# Substitutions in a minibinder against a Bacillota NUDIX hydrolase

A loop tryptophan marked this site on the target, a NUDIX hydrolase from Bacillota, beside a sheet bearing histidines and basic residues. The 68-residue binder met it with an N-terminal loop and two helices. All structures and binding outcomes here were computed, and none came from an assay.

Target: MIQHNHSLIIIKNSAPGIKTKYLTYYDERWDCKLFPNLKTADKDNEAFIISNLSNDLGIPKKEIKCKYISSRVQEKYSVSHNENRVYNHRLYEVEFINIPKIMNENDFSIKSRHYYWMTISEMEKDDNIMKKNMEVVDFVKECEK

Starting binder, the first lead: SIILLGTFDDEELLDYMEFLLDEMKEEKAKTGGKDTKKLRRLRRQYDATLEVYERDVARRAKRRKKKQ

A model of the two together, with the target as the first chain:
């Protein structure tokens, strides 16, 4: 049985009277802004997520909180391969105790990766996101109520 | 289904395209072949995934030429 295990990460920035923004990055491979994502680790996935974000953003691990929110599991039989495939997509929310000053900008670069704070409305107006990744936006919306 | 685009390898891309074709087939059967909003979205996702896969294939072909 083949398993496709992926973790989606939401990082929110909100303030009173301001719409919630989510951290995305530009992915050159997909030519699209994506939510941070990782192949799910077999063990200690929350620690794995914290470690990867710490490395990517330069934030100390002790300042990163990671919480499992939800998952979507589908099992599909592949006629072409005569076997079942399991798609397990997990959603985690990450919070930072202290946000670095560079991340106060609406977009910024860290270690050659470019990041953007986006509202759901802004994502829904982005042609590439809606063409390529609409289901992820919908999944986040469902999990946020 | 949810697309987690940044981490898909070539095998996962092919599997996802197969999944999307199956979803399109199911939608066509359910609706009698109507070009629904869901079907158009599935087709766009398939096309986007295929573009990524074709780019990966082109990169591998370039690497083989450099080694020769």
């Amino acid at each position: 049985m083949i398993q496709h295990n992926h973790s989606l990460i939401i990082i929110k920035n909100s303030a009173p009277g301001i719409k919630t923004k989510y951290l995305t990055y530009y992915d050159e491979r997909w030519d699209c802004k994506l939510f941070p994502n990782l192949k799910t680790a077999d063990k200690d996935n929350e620690a794995f997520i914290i470690s990867n974000l710490s490395n990517d953003l330069g934030i100390p691990k002790k300042e990163i909180k990671c919480k499992y929110i939800s998952s979507r599991v589908q099992e599909k039989y592949s006629v072409s391969h005569n076997e079942n495939r399991v798609y397990n997509h997990r959603l985690y929310e990450v919070e930072f105790i202290n946000i670095p000053k560079i991340m106060n900008e609406n977009d910024f670069s860290i270690k050659s990766r470019h990041y953007y704070w986006m509202t759901i409305s802004e994502m829904e107006k982005d042609d590439n996101i809606m063409k390529k990744n609409m289901e992820v936006v919908d999944f986040v919306k469902e999990c946020e109520k | 289904s949810i697309i987690l685009l940044g981490t898909f390898d070539d095998e996962e891309l092919l599997d996802y395209m197969e999944f999307l074709l199956d979803e399109m087939k199911e939608e066509k059967a359910k609706t009698g072949g109507k070009d629904t909003k869901k079907l158009r979205r599935l087709r766009r996702q398939y096309d986007a995934t295929l573009e990524v896969y074709e780019r990966d294939v082109a990169r591998r072909a370039k690497r083989r030429k450099k080694k020769q």

## Step 1: Ser1Glu, Asp10Leu

Binder Ser1 grazed target Arg72, Gln74 and Glu135, and binder Asp10 grazed target Arg29. The pair made for an essentially unchanged binder in prediction and was not kept. Neither replacement formed a firm contact, suggesting little was gained or lost.

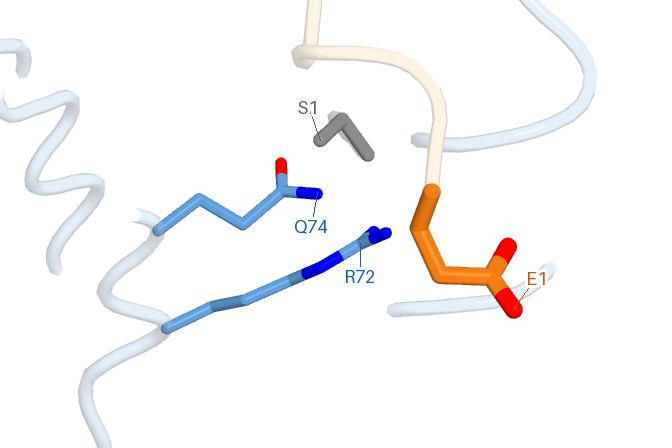
Ser1Glu near target Arg72 and Gln74, with the old side chain gray, the new one orange and target residues blue. Each close-up shows one of several predicted models, with close polar atoms joined by dashes; the description keeps to bonds found in a majority of the models.

## Step 2: Leu5Phe, Val52Glu

Binder Leu5 hydrogen-bonded through its backbone to target Trp30, and binder Val52 packed against target Arg29 and Trp30. Severe impairment was predicted, with no reliable binding mode. A carboxylate may have been ill suited to the tryptophan ring, although the bulkier phenylalanine could also have contributed.

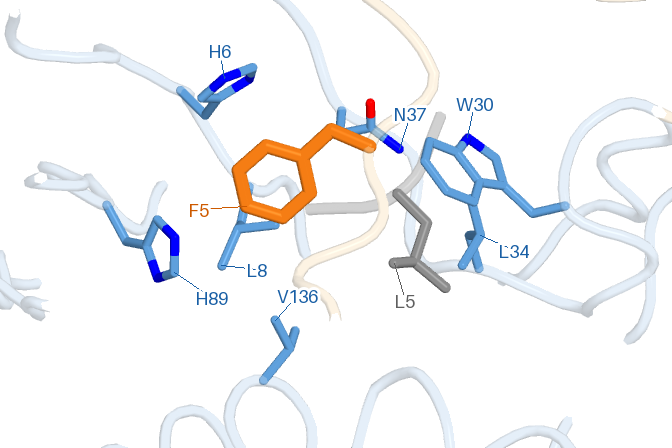
Leu5Phe with target His6, Trp30, Leu34 and Asn37.

## Step 3: Ile2Val, Tyr16Asn, Glu23Arg, Ala48Arg

Binder Ile2 rested on target His89, Tyr16 brushed target Tyr87, Glu23 paired with target Lys76, and Ala48 lay against target Lys132. The set was expected to weaken the complex greatly, and its placement was uncertain. Both arginines may have been repelled by the lysines.

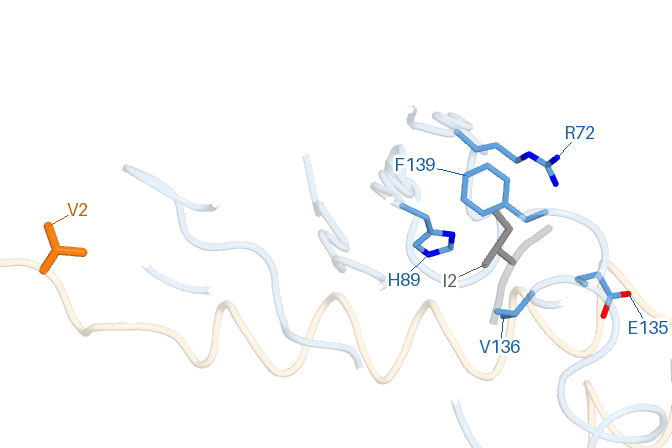
Ile2Val, overlaid on the earlier pose, with target Arg72, His89 and Val136.

## Step 4: Leu5Pro, Phe19Met

Binder Leu5 held its backbone bond to target Trp30, and binder Phe19 lay against target Lys76. These substitutions strengthened predicted binding, and the variant became the current lead. Pro5 contacted target His6, while Met19 spread across target Gln74, Lys76 and Tyr87. Proline may have stiffened the loop, or flexible methionine may have fitted the sheet better.

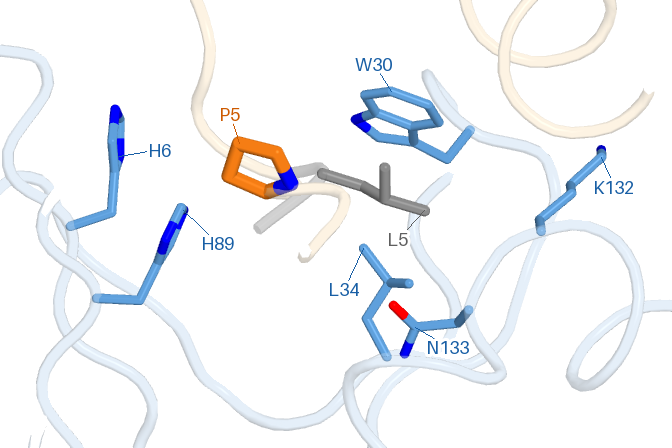
Leu5Pro with target His6, Trp30 and Leu34.

## Step 5: Ile2Gln, Pro5Leu, Thr7Ala, Val52Glu

Binder Ile2 made only glancing contacts, Pro5 touched target His6, Thr7 hydrogen-bonded to target His6 and Asn37, and Val52 covered target Arg29 and Trp30. The computed change in binding was a large decrease, leaving no dependable pose. Loss of the threonine hydroxyl and the recurring Glu52 were both plausible causes.

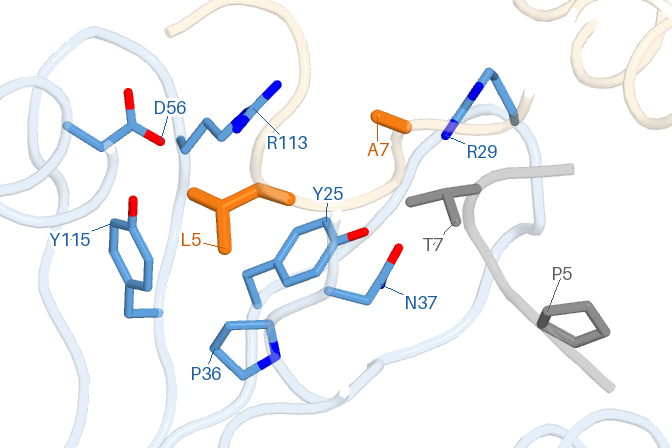
Thr7Ala and Pro5Leu with target Tyr25, Arg29, Pro36 and Asn37.

## Step 6: Ser1Gln, Glu12Arg, Glu23Asp, Arg41Leu

Binder Ser1 made a backbone bond to target Gln74. Binder Glu12, Glu23 and Arg41 formed salt bridges with target Lys39, Lys76 and Glu135, respectively. Predicted binding was worse than that of the current lead. Asp23 kept its bridge, but Arg12 put positive charge beside target Lys39 and Leu41 only skimmed target Met134, so lost charge pairing was the likely cost.

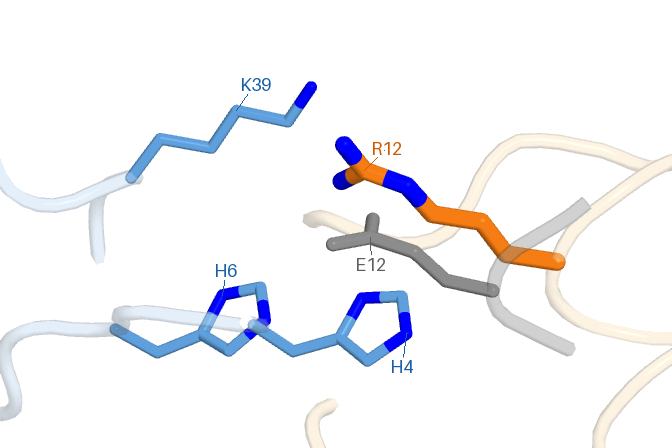
Glu12Arg with target His4, His6 and Lys39.

## Step 7: Ser1Met, Ile2Gln, Thr7Gly, Val52Glu

Binder Ser1 and Ile2 lay by target Gln74, Thr7 engaged target His6, Asn37 and Leu38, and Val52 sat on target Arg29 and Trp30. The set made for a far worse predicted binder, without a credible pose. Glycine may have loosened the loop. Glu52 again accompanied a collapse, though it was never tested alone.

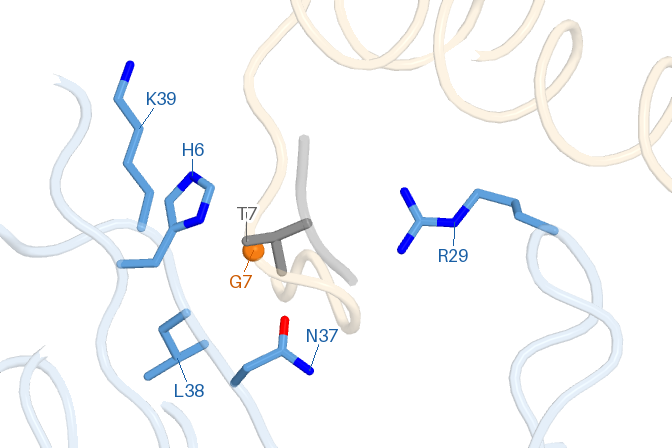
Thr7Gly with target His6, Asn37 and Leu38.

## Step 8: Ile2Thr, Glu12Leu, Asp15His, Gln45Glu

Binder Ile2 was loosely engaged. Binder Glu12 and Asp15 both hydrogen-bonded to target His4 and paired with target Lys39 and Arg85, respectively, while binder Gln45 bonded to target Glu135. Modelling indicated severe impairment and no settled arrangement. Removing two acids from a basic patch, while adding one beside a glutamate, probably spoiled charge complementarity.

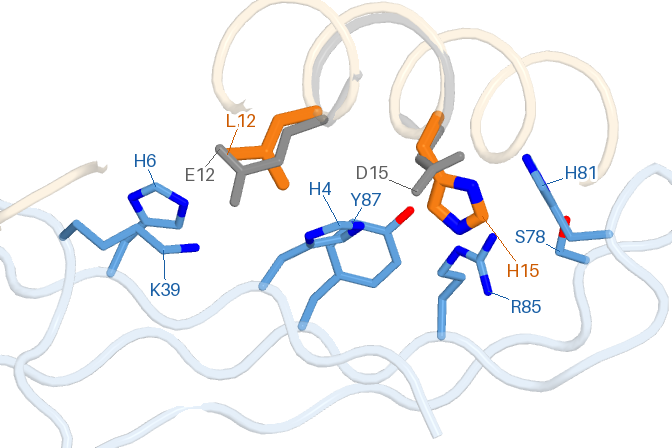
Asp15His and Glu12Leu, overlaid on the earlier pose, with target His4, His6, Lys39 and Arg85.

## Step 9: Leu4Trp, Asp56Ser

Binder Leu4 touched target Trp30 and Lys132, and binder Asp56 formed a salt bridge with target Arg29. The pair was expected to weaken the complex. Trp4 kept the same partners, whereas Ser56 had no lasting contact, pointing to the lost bridge as the likelier cause.

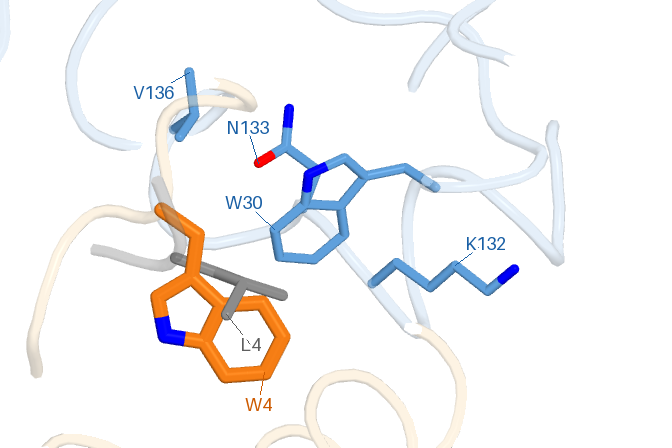
Leu4Trp with target Trp30, Lys132, Asn133 and Val136.

## Step 10: Ile2Phe, Leu4Ile, Arg44Lys, Val52Ala

Binder Ile2 grazed target Gln74 and Glu135, Leu4 touched target Trp30 and Lys132, Arg44 had no stable partner, and Val52 lay on target Arg29 and Trp30. These substitutions greatly strengthened predicted binding and were carried forward.

Phe2 nestled among target Arg72, Gln74, His89, Glu135 and Val136, adding a backbone bond to Gln74. Ile4 turned toward target His6, Leu8, Asn37 and His89, while the binder's Ile3 moved onto target Trp30 and Tyr87. Ala52 kept its partners, and Lys44 only brushed target Lys131. The loop appeared to seat more nonpolar surface in the site, although no single substitution could be credited.

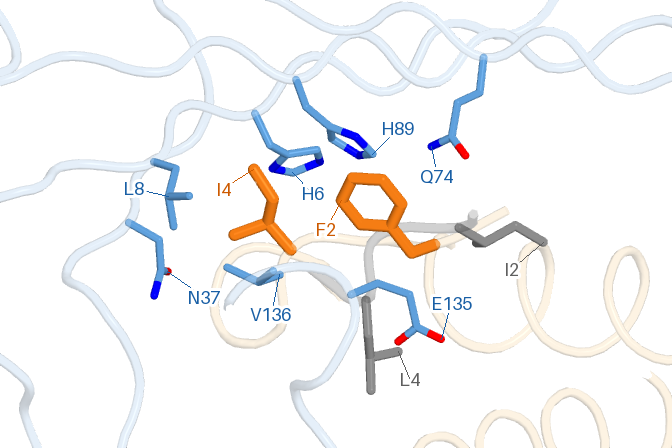
Ile2Phe and Leu4Ile with target His6, Leu8, Gln74, His89 and Val136.

## Step 11: Glu12Phe, Gln45Leu

Binder Glu12 bonded to target His4, His6 and Lys39, and binder Gln45 to target Glu135. The computed change in binding was a decrease. Phe12 lay against target His4, His6 and Tyr87, and Leu45 against target Glu135, but packing apparently did not replace the polar bonds.

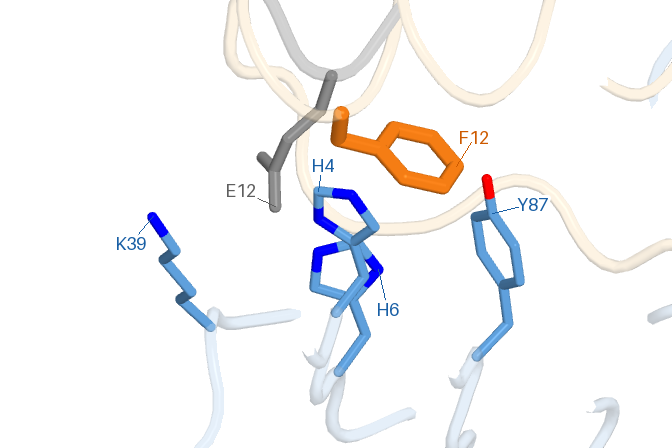
Glu12Phe with target His4, His6, Lys39 and Tyr87.

## Step 12: Asp9Val, Glu12Ala, Met19Ile, Ala48Ser

Binder Asp9 and Glu12 both paired with target Lys39, Met19 covered target Lys76, Tyr77 and Ser78, and Ala48 touched target Lys132. Predicted binding fell far below that of the current lead, and no trustworthy pose emerged. Stripping both acidic partners from the target's Lys39 was a plausible reason.

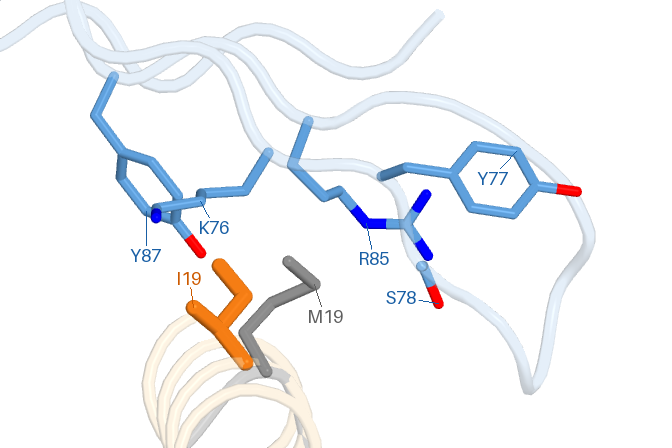
Met19Ile, overlaid on the earlier pose, with target Lys76, Tyr77 and Ser78.

## Step 13: Ile4Leu, Asp15Val, Glu23Gly, Glu51Lys

Binder Ile4 sat among target His6, Leu8, Asn37 and His89, and binder Glu23 touched target Lys76. Binder Asp15 and Glu51 paired with target Arg85 and Lys132, respectively. The set made for a much poorer predicted binder. Leu4 swung to target Trp30, Gly23 lost contact, both salt bridges vanished, and Lys51 approached target Lys131. Loop displacement and mismatched charge probably both contributed.

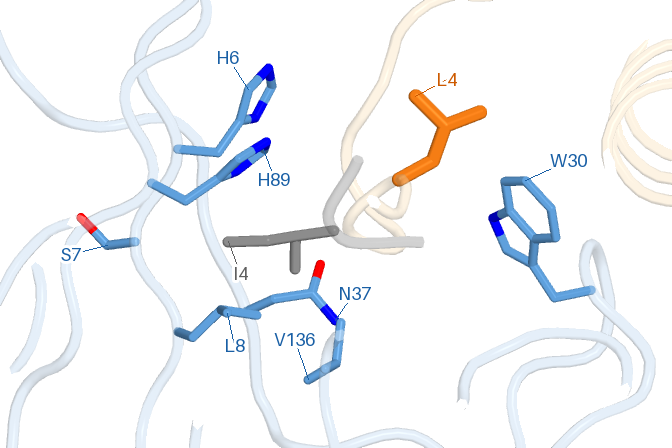
Ile4Leu with target His6, Leu8, Trp30 and His89.

## Step 14: Ile4Leu, Ala48Asp

Binder Ile4 occupied the pocket by target His6 and Leu8, and binder Ala48 touched target Lys132. A large impairment was predicted. Leu4 left the pocket, the binder's Phe2 lost target His89 and Glu135, and Asp48 met target Lys132 without a salt bridge. Isoleucine's branching close to the backbone may have helped hold the loop in place, though the aspartate could not be excluded as a cause.

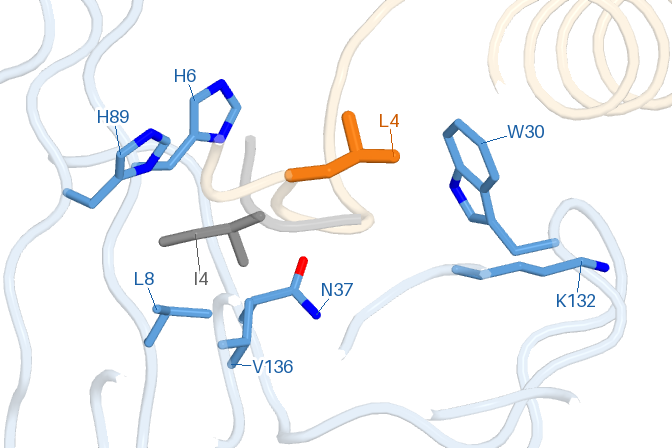
Ile4Leu with target His6, Leu8, Lys132 and Val136.

## Step 15: Ser1Met, Phe8Gln, Ala48Asn, Arg63Glu

Binder Ser1 skimmed target Gln74 and Lys76, Phe8 lay on target His4, His6 and Tyr87, Ala48 touched target Lys132, and Arg63 had no regular partner. The set was expected to strengthen the complex and became the current lead. Met1 packed against target Gln74, Lys76 and Tyr87, and Asn48 hydrogen-bonded to the backbone of target Lys131. These gains may have outweighed the reduced packing of Gln8, while Glu63 stayed unengaged.

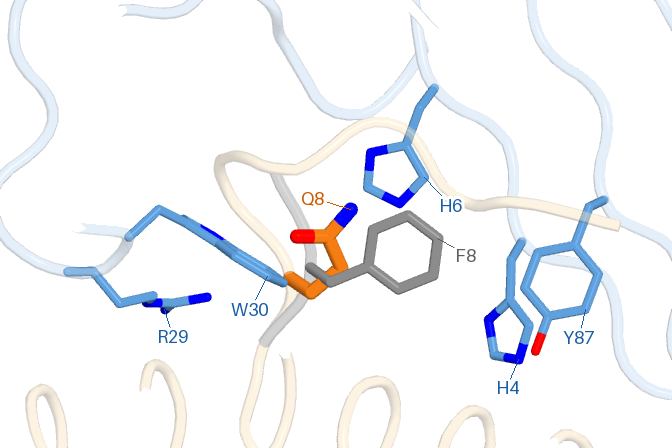
Phe8Gln with target His4, His6, Arg29 and Tyr87.

## Step 16: Ile4Leu, Pro5Leu, Gln8Phe, Asn48Ala

Binder Ile4 filled its pocket, Pro5 lay against target Trp30, Leu34 and Asn133, Gln8 touched target His6, and Asn48 bonded to target Lys131. These reversions weakened predicted binding. Leu4 stayed in the pocket this time, and Leu5 and Phe8 preserved their predecessors' contacts, but Ala48 lost the hydrogen bond. That loss, or a more flexible loop, may have been responsible.

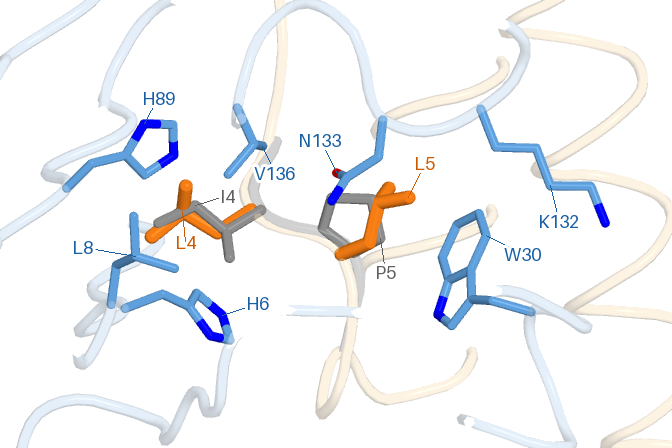
Pro5Leu and Ile4Leu with target His6, Leu8, Trp30 and His89.

## Step 17: Thr7Ser, Gln45Glu

Binder Thr7 hydrogen-bonded to target Asn37 and the backbone of target Lys39, and binder Gln45 to target Glu135. Computed binding decreased. Ser7 kept only the backbone bond to Asn37, and Glu45 disengaged, plausibly repelled by the target glutamate.

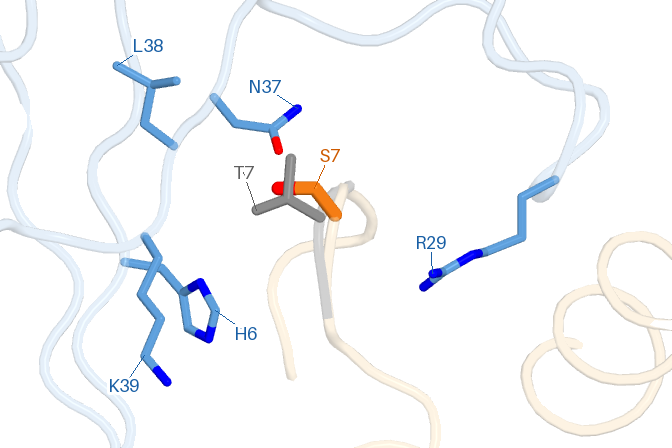
Thr7Ser with target Asn37, Leu38 and Lys39.

## The resulting design

The best design combined the substitutions from steps 4, 10 and 15. It was predicted to bind far better than the starting binder, with a confidently modelled interface.

Final binder: MFIIPGTQDDEELLDYMEMLLDEMKEEKAKTGGKDTKKLRRLRKQYDNTLEAYERDVARRAKERKKKQ

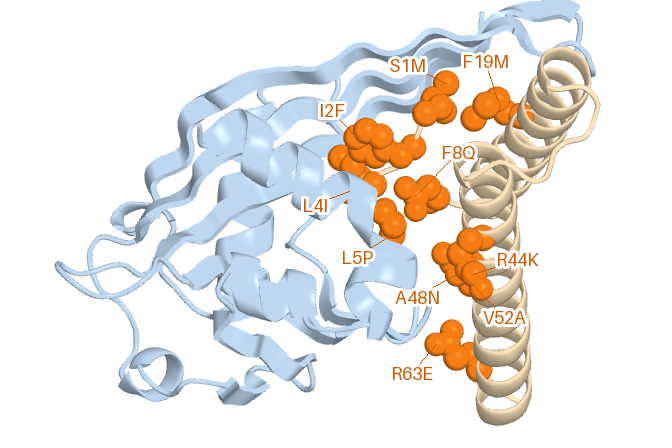
The whole final complex, with the target pale blue, the binder pale orange and side chains differing from the start as orange spheres.

## What the predictions favored

Because substitutions came in groups, each positional preference remained an inference. The predictions favored a largely nonpolar N-terminal loop on the binder: Met1 across target Gln74, Lys76 and Tyr87, aromatic Phe2 beside target His89 and Val136, branched Ile4 by target His6 and Leu8, Pro5 against target Trp30 and Leu34, and Thr7 bonded to target Asn37. A small nonpolar residue at binder position 52 suited target Trp30, and methionine at binder position 19 suited target Lys76.

Around this core they favored matched polar groups: binder Glu12, Asp15 and Asp56 opposite target Lys39, Arg85 and Arg29; binder Arg41 and Gln45 opposite target Glu135; and binder Asn48 reaching the backbone of target Lys131. They disfavored variants that put glutamate at binder position 45 or 52, returned leucine to position 4, trimmed Thr7, removed the paired acids, or placed positive charge beside the target's lysines.